The target was an SMI1/KNR4 family protein from Capnocytophaga.

Target sequence: MFLKSSKPISQMDIELLEKKISKKLPIDFVNQYLLSNGGIPSKTYFYVENDDDYVEISFFIPIKYPSDKLANMIVEESYNKLVQIGMPNYYIPFALDWGGNYFSIDTTNNNIILLLTDLGEFSEKSIKYLSQDFKDFIDNLETDG

Starting minibinder sequence: MTEKERQKNEITAIGFQRHRQKMAEVYRDNPGLSHEEKLDIALKDLDEMWKELFAQYEEVDAQ

The predicted pose of the binder on its target:
């Protein structure tokens, strides 16, 4: 369970999101959001091997229902805004770091990437590989950077 | 792309630049606050910023 999760969602809410984005979401991601709709995980640090450094999750963005305890923000809105400014439509943003970058699912291969928003345009330089899939991403979170 | 669409995209891009600055500032300037306390500050400020930018969208649509 995450801290400050938003209102619970159902499988039907997931299916509506999938329809809006025209993509299937990985089962481990769906199961996590059905358990806790967004919020702050108990372990927030992810080691990035290619950088020999950590990134920190600030929070997971809820689906459908913004949190009145944390953020007026939902996955659908973040997706729409990022696509609007050039993010490829097969990335699904689900969490933020402390630098305004988005942890995202690459729906073409289930990889987890960090989408860098500081380059002014989206290119292969905007993408930092983190993990092969959502389960591996969660399983490798650490308490301290 | 229409001119209105171009203007809205520029407003959104500015929004992400400010988002980035605000998150980093709160993190840097509040080392003694808890994770939750830092988020409360950052997200309040970001919500206000996006509301102002949304008003600019409305002005573009009204042209």
């Amino acid at each position: 369970m995450f801290l400050k999760s938003s209102k619970p969602i159902s499988q039907m809410d997931i299916e509506l999101l999938e329809k809006k984005i025209s993509k299937k979401l990985p089962i481990d991601f769906v199961n996590q959001y059905l358990l806790s709709n967004g919020g702050i995980p108990s372990k927030t640090y992810f080691y990035v091997e290619n950088d020999d450094d950590y990134v920190e999750i600030s929070f997971f963005i809820p689906i459908k229902y913004p949190s009145d305890k944390l953020a007026n923000m939902i996955v659908e809105e973040s997706y729409n805004k990022l696509v609007q400014i050039g993010m490829p439509n097969y990335y699904i943003p689900f969490a933020l770091d402390w630098g305004g970058n988005y942890f995202s699912i690459d729906t073409t291969n289930n990889n987890i990437i960090l989408l860098l928003t500081d380059l002014g345009e989206f290119s292969e330089k905007s993408i930092k590989y983190l993990s092969q899939d959502f389960k591996d991403f969660i399983d490798n979170l650490e308490t301290d950077g | 792309m229409t001119e209105k669409e171009r203007q809205k995209n520029e407003i959104t891009a500015i929004g992400f630049q400010r988002h980035r600055q605000k998150m980093a500032e709160v993190y840097r300037d509040n080392p003694g606050l808890s994770h939750e306390e830092k988020l409360d500050i950052a997200l309040k400020d970001l919500d206000e910023m996006w509301k102002e930018l949304f008003a600019q969208y409305e002005e573009v649509d009204a042209q």

All structures and effects on binding described here were computed predictions, and none was measured.

## Step 1: Y27F/E58R

Binder Tyr27, on the first helix, rested against target Trp98, while Glu58, on the second, had no lasting contact. The binder carrying Y27F/E58R was predicted to underperform the starting sequence, which remained the working design. Phe27 still met Trp98 and Arg58 found no steady partner, so the contacts did not explain the loss.

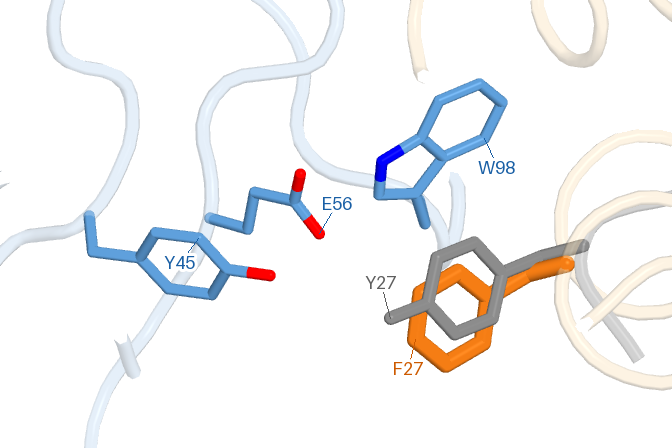
Y27F near target Tyr45, Glu56 and Trp98, with the old side chain gray, the new one orange and target residues blue. In every panel, a dashed line is a polar contact in that particular model; the text counts only contacts that most of the models share.

## Step 2: Y27F/K38R

Binder Tyr27 and Lys38 both lay against target Trp98, one from each helix. Y27F/K38R yielded a binder expected to grip less firmly, and it was set aside. Both new side chains still reached Trp98. The missing hydroxyl or the bulkier charged group could have been responsible, but this pair did not separate them.

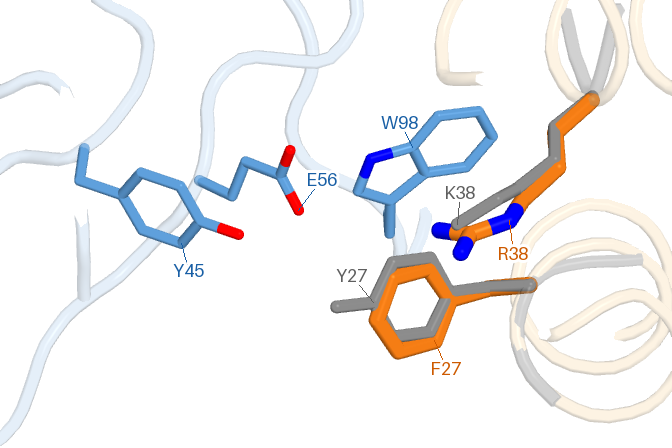
Y27F/K38R beside target Tyr45, Glu56 and Trp98.

## Step 3: Y57W

Binder Tyr57, late in the second helix, hydrogen-bonded to target Gln84. Per the model, Y57W probably did not alter affinity, and it was not kept. Trp57 also bonded to Gln84, and binder His35 gained a hydrogen bond to the backbone of target Ile57. The position seemed to have room for a larger aromatic ring without profiting from it.

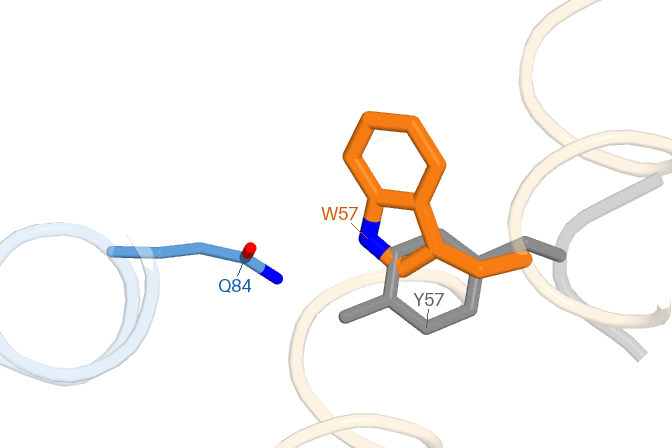
Y57W next to target Gln84.

## Step 4: N9Q/D47L

Binder Asn9 hydrogen-bonded to target Gln84, and binder Asp47 only grazed target Asn72. With N9Q/D47L, predicted binding fell far below that of the working design, and the pair was dropped. The variant could not be placed reliably. A longer amide may have fitted Gln84 poorly, or leucine may have been ill suited to a polar edge.

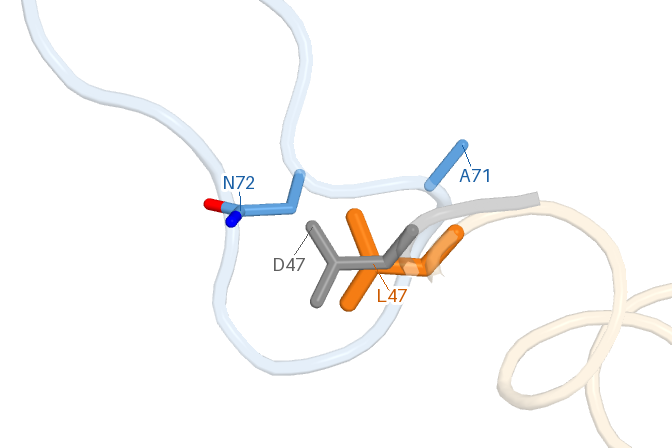
D47L near target Ala71 and Asn72.

## Step 5: E36Q/W50N

On the binder's second helix, Glu36 brushed target Leu3, Lys4 and Ile40, while Trp50 leaned on target Lys81. E36Q/W50N gave a far weaker modelled grip and was discarded. No dependable arrangement of the complex emerged. The pair removed both a negative charge and a broad aromatic surface, and either loss could have mattered.

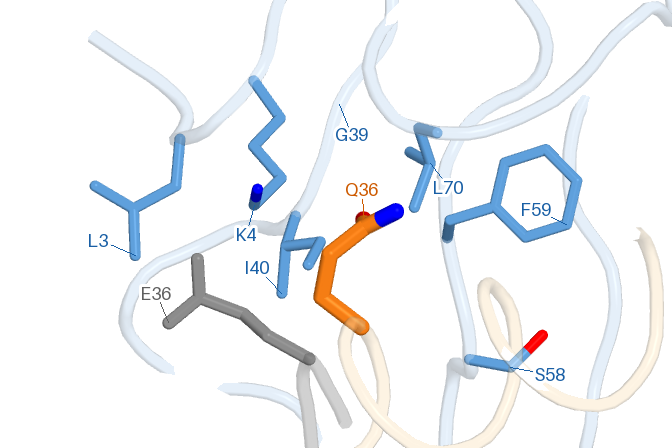
E36Q laid onto the earlier design's pose, near target Leu3, Lys4 and Ile40.

## Step 6: R20N/L39A

Binder Arg20 formed a salt bridge with target Asp118 and hydrogen bonds to Asn101 and the Gly99 backbone. Binder Leu39 sat among target Ile40, Ser58, Phe59, Leu70 and Trp98. The model indicated that R20N/L39A probably lowered affinity sharply, so the working design stood. With no trustworthy pose, the cause was uncertain: asparagine may have fallen short of the target's loops, and alanine likely left a largely hydrophobic patch underfilled.

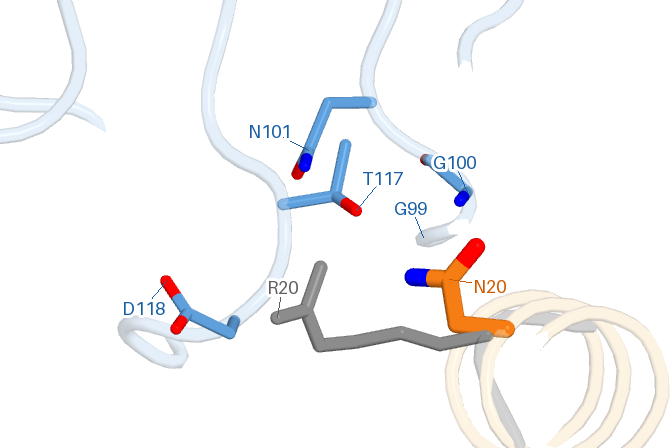
R20N laid onto the earlier design's pose, beside target Gly99, Asn101 and Asp118.

## Step 7: R20K/L39I

This step changed the same binder residues, Arg20 by target Gly99, Asn101 and Asp118, and Leu39 in the patch around target Phe59. The binder carrying R20K/L39I was predicted to outperform the working design and replaced it.

Lys20 lacked the salt bridge but kept both hydrogen bonds, added one to target Thr117 and touched target Gly100, as binder Met23 now did too. Ile39 held the old patch except for Leu70. Lysine may have fitted the loops more snugly while isoleucine preserved hydrophobic bulk, though neither mutation could be credited alone.

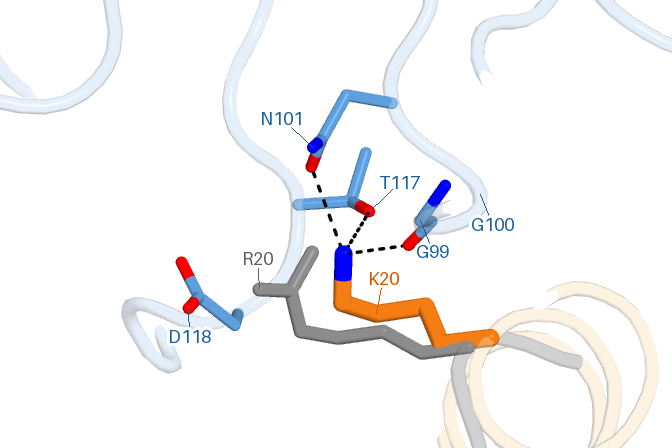
R20K among target Gly99, Gly100, Asn101, Thr117 and Asp118.

## Step 8: Y27F

Binder Tyr27, whose ring lay against target Trp98, lost only its hydroxyl here. Y27F yielded a binder computed to hold the target far less firmly than the new working design, so tyrosine stayed. Phe27 still touched Trp98, leaving no lost contact to blame. The single mutation nevertheless pointed to the hydroxyl, which may have suited a partly exposed site better than a bare ring.

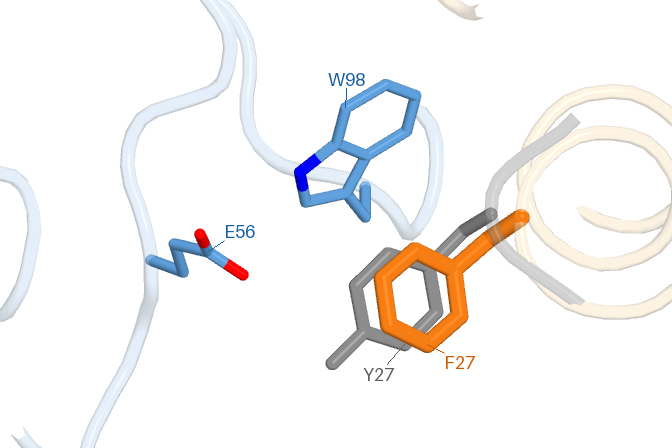
Y27F beside target Glu56 and Trp98.

## Step 9: H35F

Early in the second helix, binder His35 nestled against target Ile40, Thr44, Ser58 and Trp98, hydrogen-bonding to Glu56 and the Ser58 backbone. Per the model, H35F probably cut affinity heavily, and it was not adopted. The binder no longer had a well-defined placement. Phenylalanine is larger and cannot make histidine's hydrogen bonds, which suggested that this site needed a polar ring.

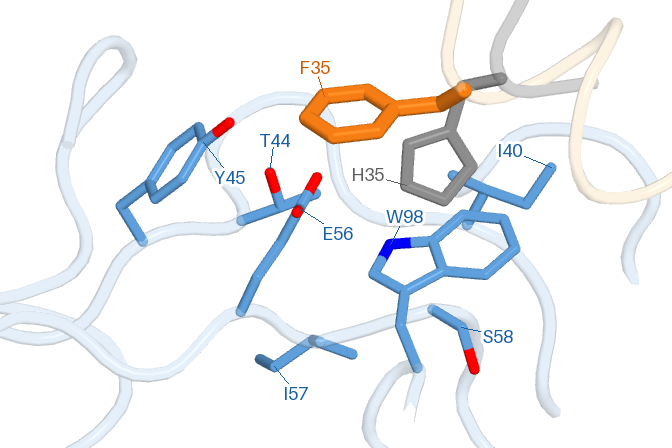
H35F among target Ile40, Thr44, Glu56, Ser58 and Trp98.

## Step 10: E36R

In the working design, binder Glu36 formed a salt bridge with target Lys4. The binder carrying E36R was predicted to underperform by a wide margin and was dropped. Its position on the target was left unresolved. Reversing the charge plausibly turned attraction to Lys4 into repulsion, although arginine's size could also have interfered.

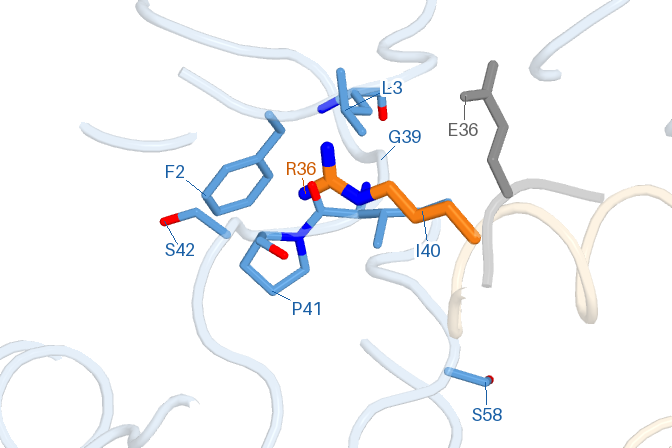
E36R laid onto the earlier design's pose, near target Phe2, Leu3, Ile40 and Ser58.

## Step 11: Y27W/E36V

Binder Tyr27 contacted target Trp98, and binder Glu36 paired with target Lys4. Y27W/E36V produced a much looser predicted grip, and neither mutation was kept. No reliable contacts could be read. Valine could not have maintained the salt bridge, and tryptophan may have crowded Trp98. Both ideas fitted the earlier single mutations at these positions.

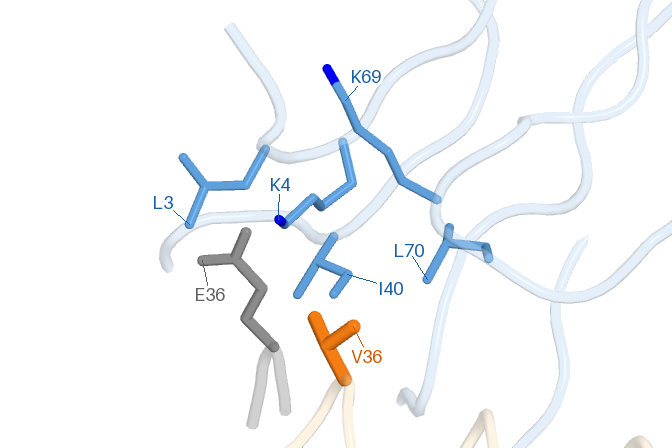
E36V near target Leu3, Lys4, Ile40, Lys69 and Leu70.

## Step 12: Y27F/K38R

The mutations of step 2 were applied on top of R20K/L39I, where binder Tyr27 and Lys38 still met target Trp98. According to the model, Y27F/K38R probably lowered affinity greatly, and the working design was unchanged.

This time neither new residue held a steady contact. Binder Met23 also left target Gly100, while binder Phe54 reached target Asn72. Y27F alone had caused a large loss in step 8, so it could have accounted for this one without any harm from K38R.

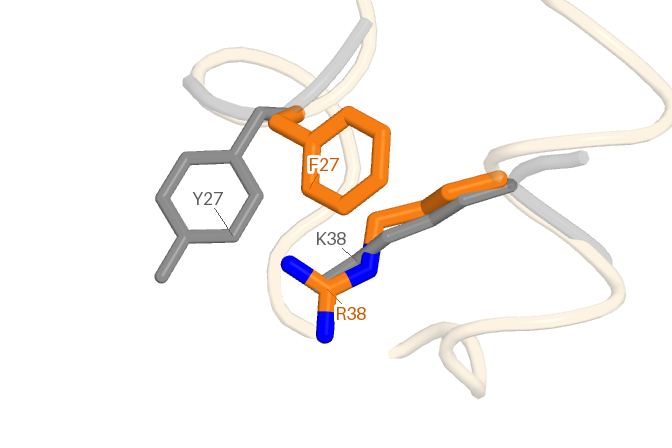
Y27F/K38R with the old binder laid onto the new pose and no target residue close enough to draw.

## Step 13: M49V

Binder Met49, on the second helix, had no persistent contact with the target. The binder carrying M49V was predicted to outperform the working design by a large margin, and the mutation was carried forward with R20K/L39I.

Val49 made no steady contact either, but the pose shifted. Binder Lys8 and Asn9 gave up hydrogen bonds to target Gln84, and binder Thr12 left target Lys81. Asn9 instead met target Gly120 and Glu121, and binder Phe16 reached target Thr117. The shorter, branched side chain may have changed how the two helices settled together, an indirect effect that the contacts could not establish.

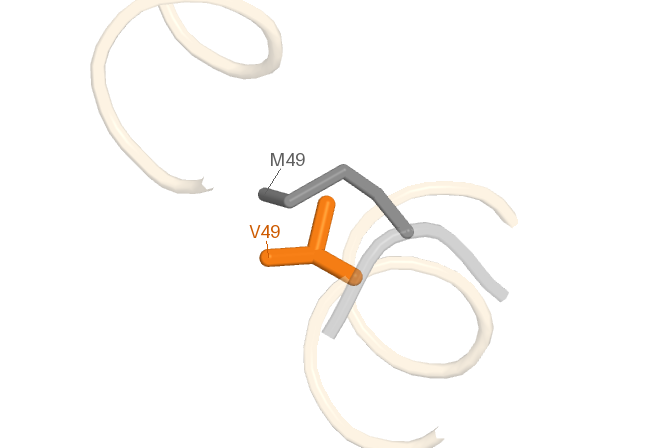
M49V with the old binder laid onto the new pose and no target residue near enough to draw.

## Step 14: F16T

In the shifted pose, binder Phe16 on the first helix covered target Thr117 and Asp118. F16T yielded a binder expected to grip far less firmly, and it was set aside. Thr16 touched both residues and even added a hydrogen bond to the Thr117 backbone. That bond apparently could not make up for the ring's broad nonpolar surface.

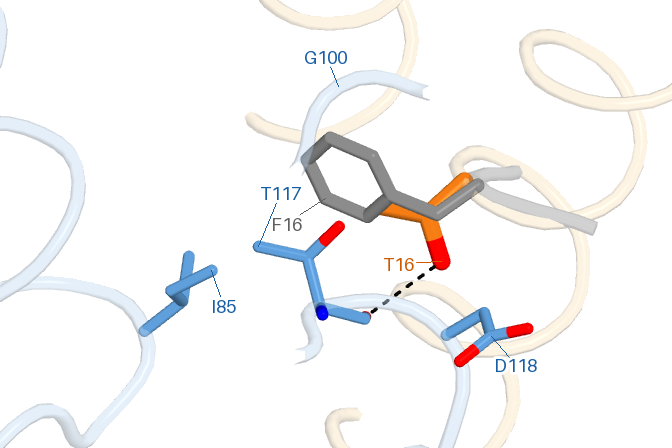
F16T beside target Ile85, Gly100, Thr117 and Asp118.

## Step 15: F16V/K20R

Binder Phe16 lay on target Thr117 and Asp118, and one helical turn away Lys20 hydrogen-bonded to target Gly99, Asn101 and Thr117. Per the model, F16V/K20R probably reduced affinity, and the pair was not kept.

Val16 touched target Ile85 and Thr117, and Arg20 retained lysine's hydrogen bonds. The first helix moved back toward target Lys81 and Gln84, with binder Asn9 leaving target Gly120 and Glu121 and binder Gln17 losing its bond to the target's Asp118 backbone. Loss of the ring was a plausible cause, though arginine may have contributed.

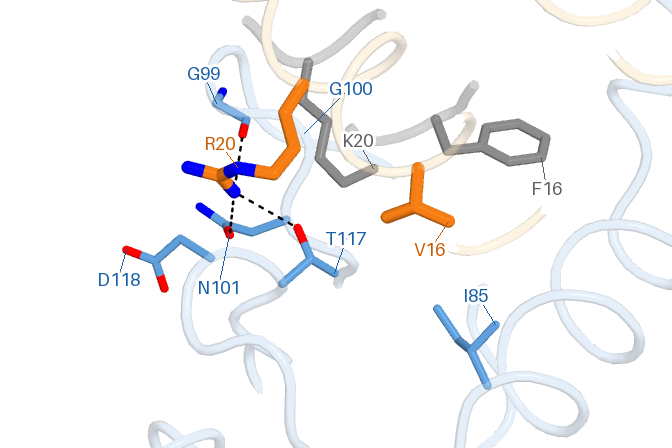
F16V/K20R with the old binder laid onto the new pose, near target Ile85, Gly99, Asn101, Thr117 and Asp118.

## Step 16: F16K

Lysine took the place of binder Phe16, next to target Thr117 and Asp118. The binder carrying F16K fell far short of the working design in predicted binding and was discarded. It found no convincing pose, despite the chance of pairing with Asp118. Together with threonine and valine, this suggested that the site favored a large nonpolar face.

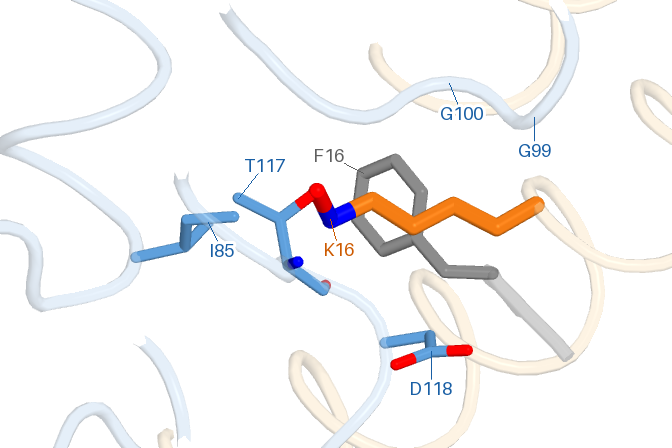
F16K near target Ile85, Gly99, Thr117 and Asp118.

## Step 17: K20T/Y57H

Binder Lys20 bonded to target Gly99, Asn101 and Thr117 and touched Asp118, while binder Tyr57 now rested on target Ile85. K20T/Y57H gave a binder modelled to grip about as firmly, and the working design was retained.

Thr20 kept only Gly99, including the backbone hydrogen bond, and His57 stayed on Ile85. Unless the mutations offset each other, a long, positive side chain at position 20 was dispensable in this design.

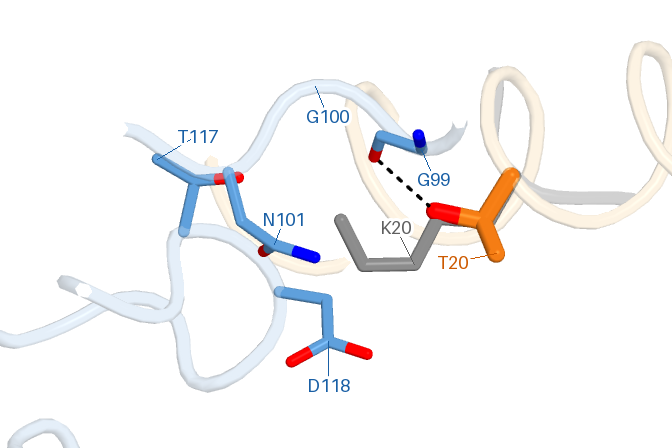
K20T among target Gly99, Gly100, Asn101, Thr117 and Asp118.

## Step 18: Y57E

An acidic side chain replaced binder Tyr57, which lay against target Ile85. The model suggested that Y57E probably lowered affinity, so tyrosine was kept.

Glu57 formed a salt bridge with target Lys81, and the pose shifted. The first helix regained its early contacts with target Lys81 and Gln84, while binder Asn9 left target Gly120 and Glu121 and binder Phe16 left target Thr117. A ring on Ile85 may have supported the preferred pose better than the new charge pair did.

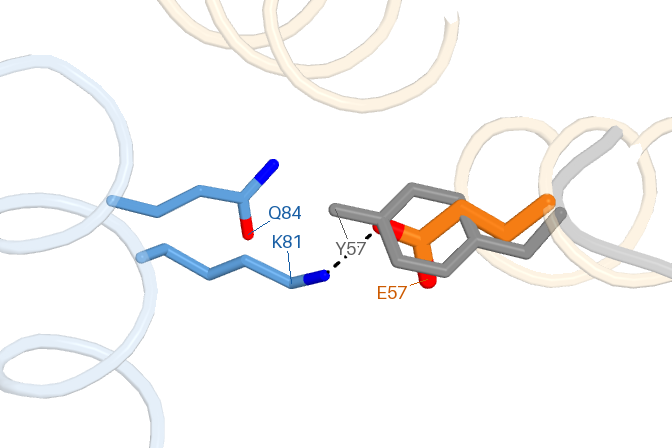
Y57E with the old binder laid onto the new pose, beside target Lys81 and Gln84.

## The resulting design and the target's preferences

The best design carried R20K/L39I/M49V. It was predicted to bind far better than the start, with a confidently modelled interface.

Final sequence: MTEKERQKNEITAIGFQRHKQKMAEVYRDNPGLSHEEKIDIALKDLDEVWKELFAQYEEVDAQ

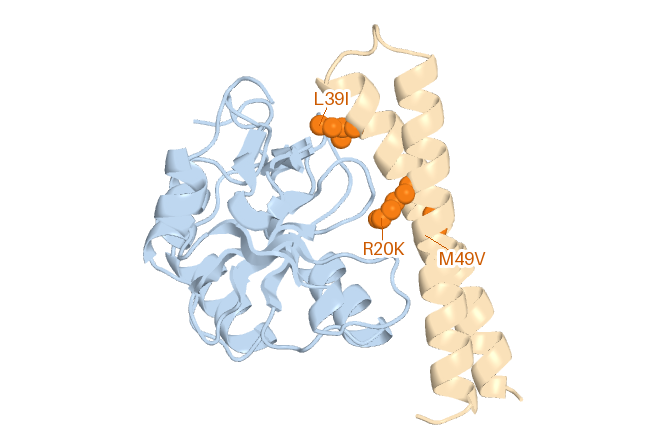
The final complex, with the target pale blue, the binder pale orange and the side chains of R20K/L39I/M49V as orange spheres.

The predictions favored a binder that surrounded target Trp98 with Tyr27, His35, Lys38 and Ile39. Within that group they preferred a hydroxyl-bearing ring at 27, a hydrogen-bonding ring at 35 facing the target's Ser58 backbone, and probably a sizeable aliphatic side chain at 39 against target Ile40, Phe59 and Leu70. Binder position 36 did best as an acid near target Lys4.

Along the target's loops, they favored binder Phe16 over target Thr117 and Asp118, and a residue at binder position 20 able to hydrogen-bond to the backbone of target Gly99. The target helix bearing Lys81 and Ile85 was covered by binder Trp50, Phe54 and Tyr57. Position 57 tolerated other rings, whereas Trp50 was changed only in a pair and Phe54 never. Valine was strongly preferred to methionine at binder position 49, despite having no steady contact.

The changes to avoid, by these predictions, were shrinking or charging binder position 16, removing the polar groups at 27 or 35, reversing the charge at 36 and placing an acid at 57. A new hydrogen bond or salt bridge did not repay the loss of an aromatic ring at either 16 or 57.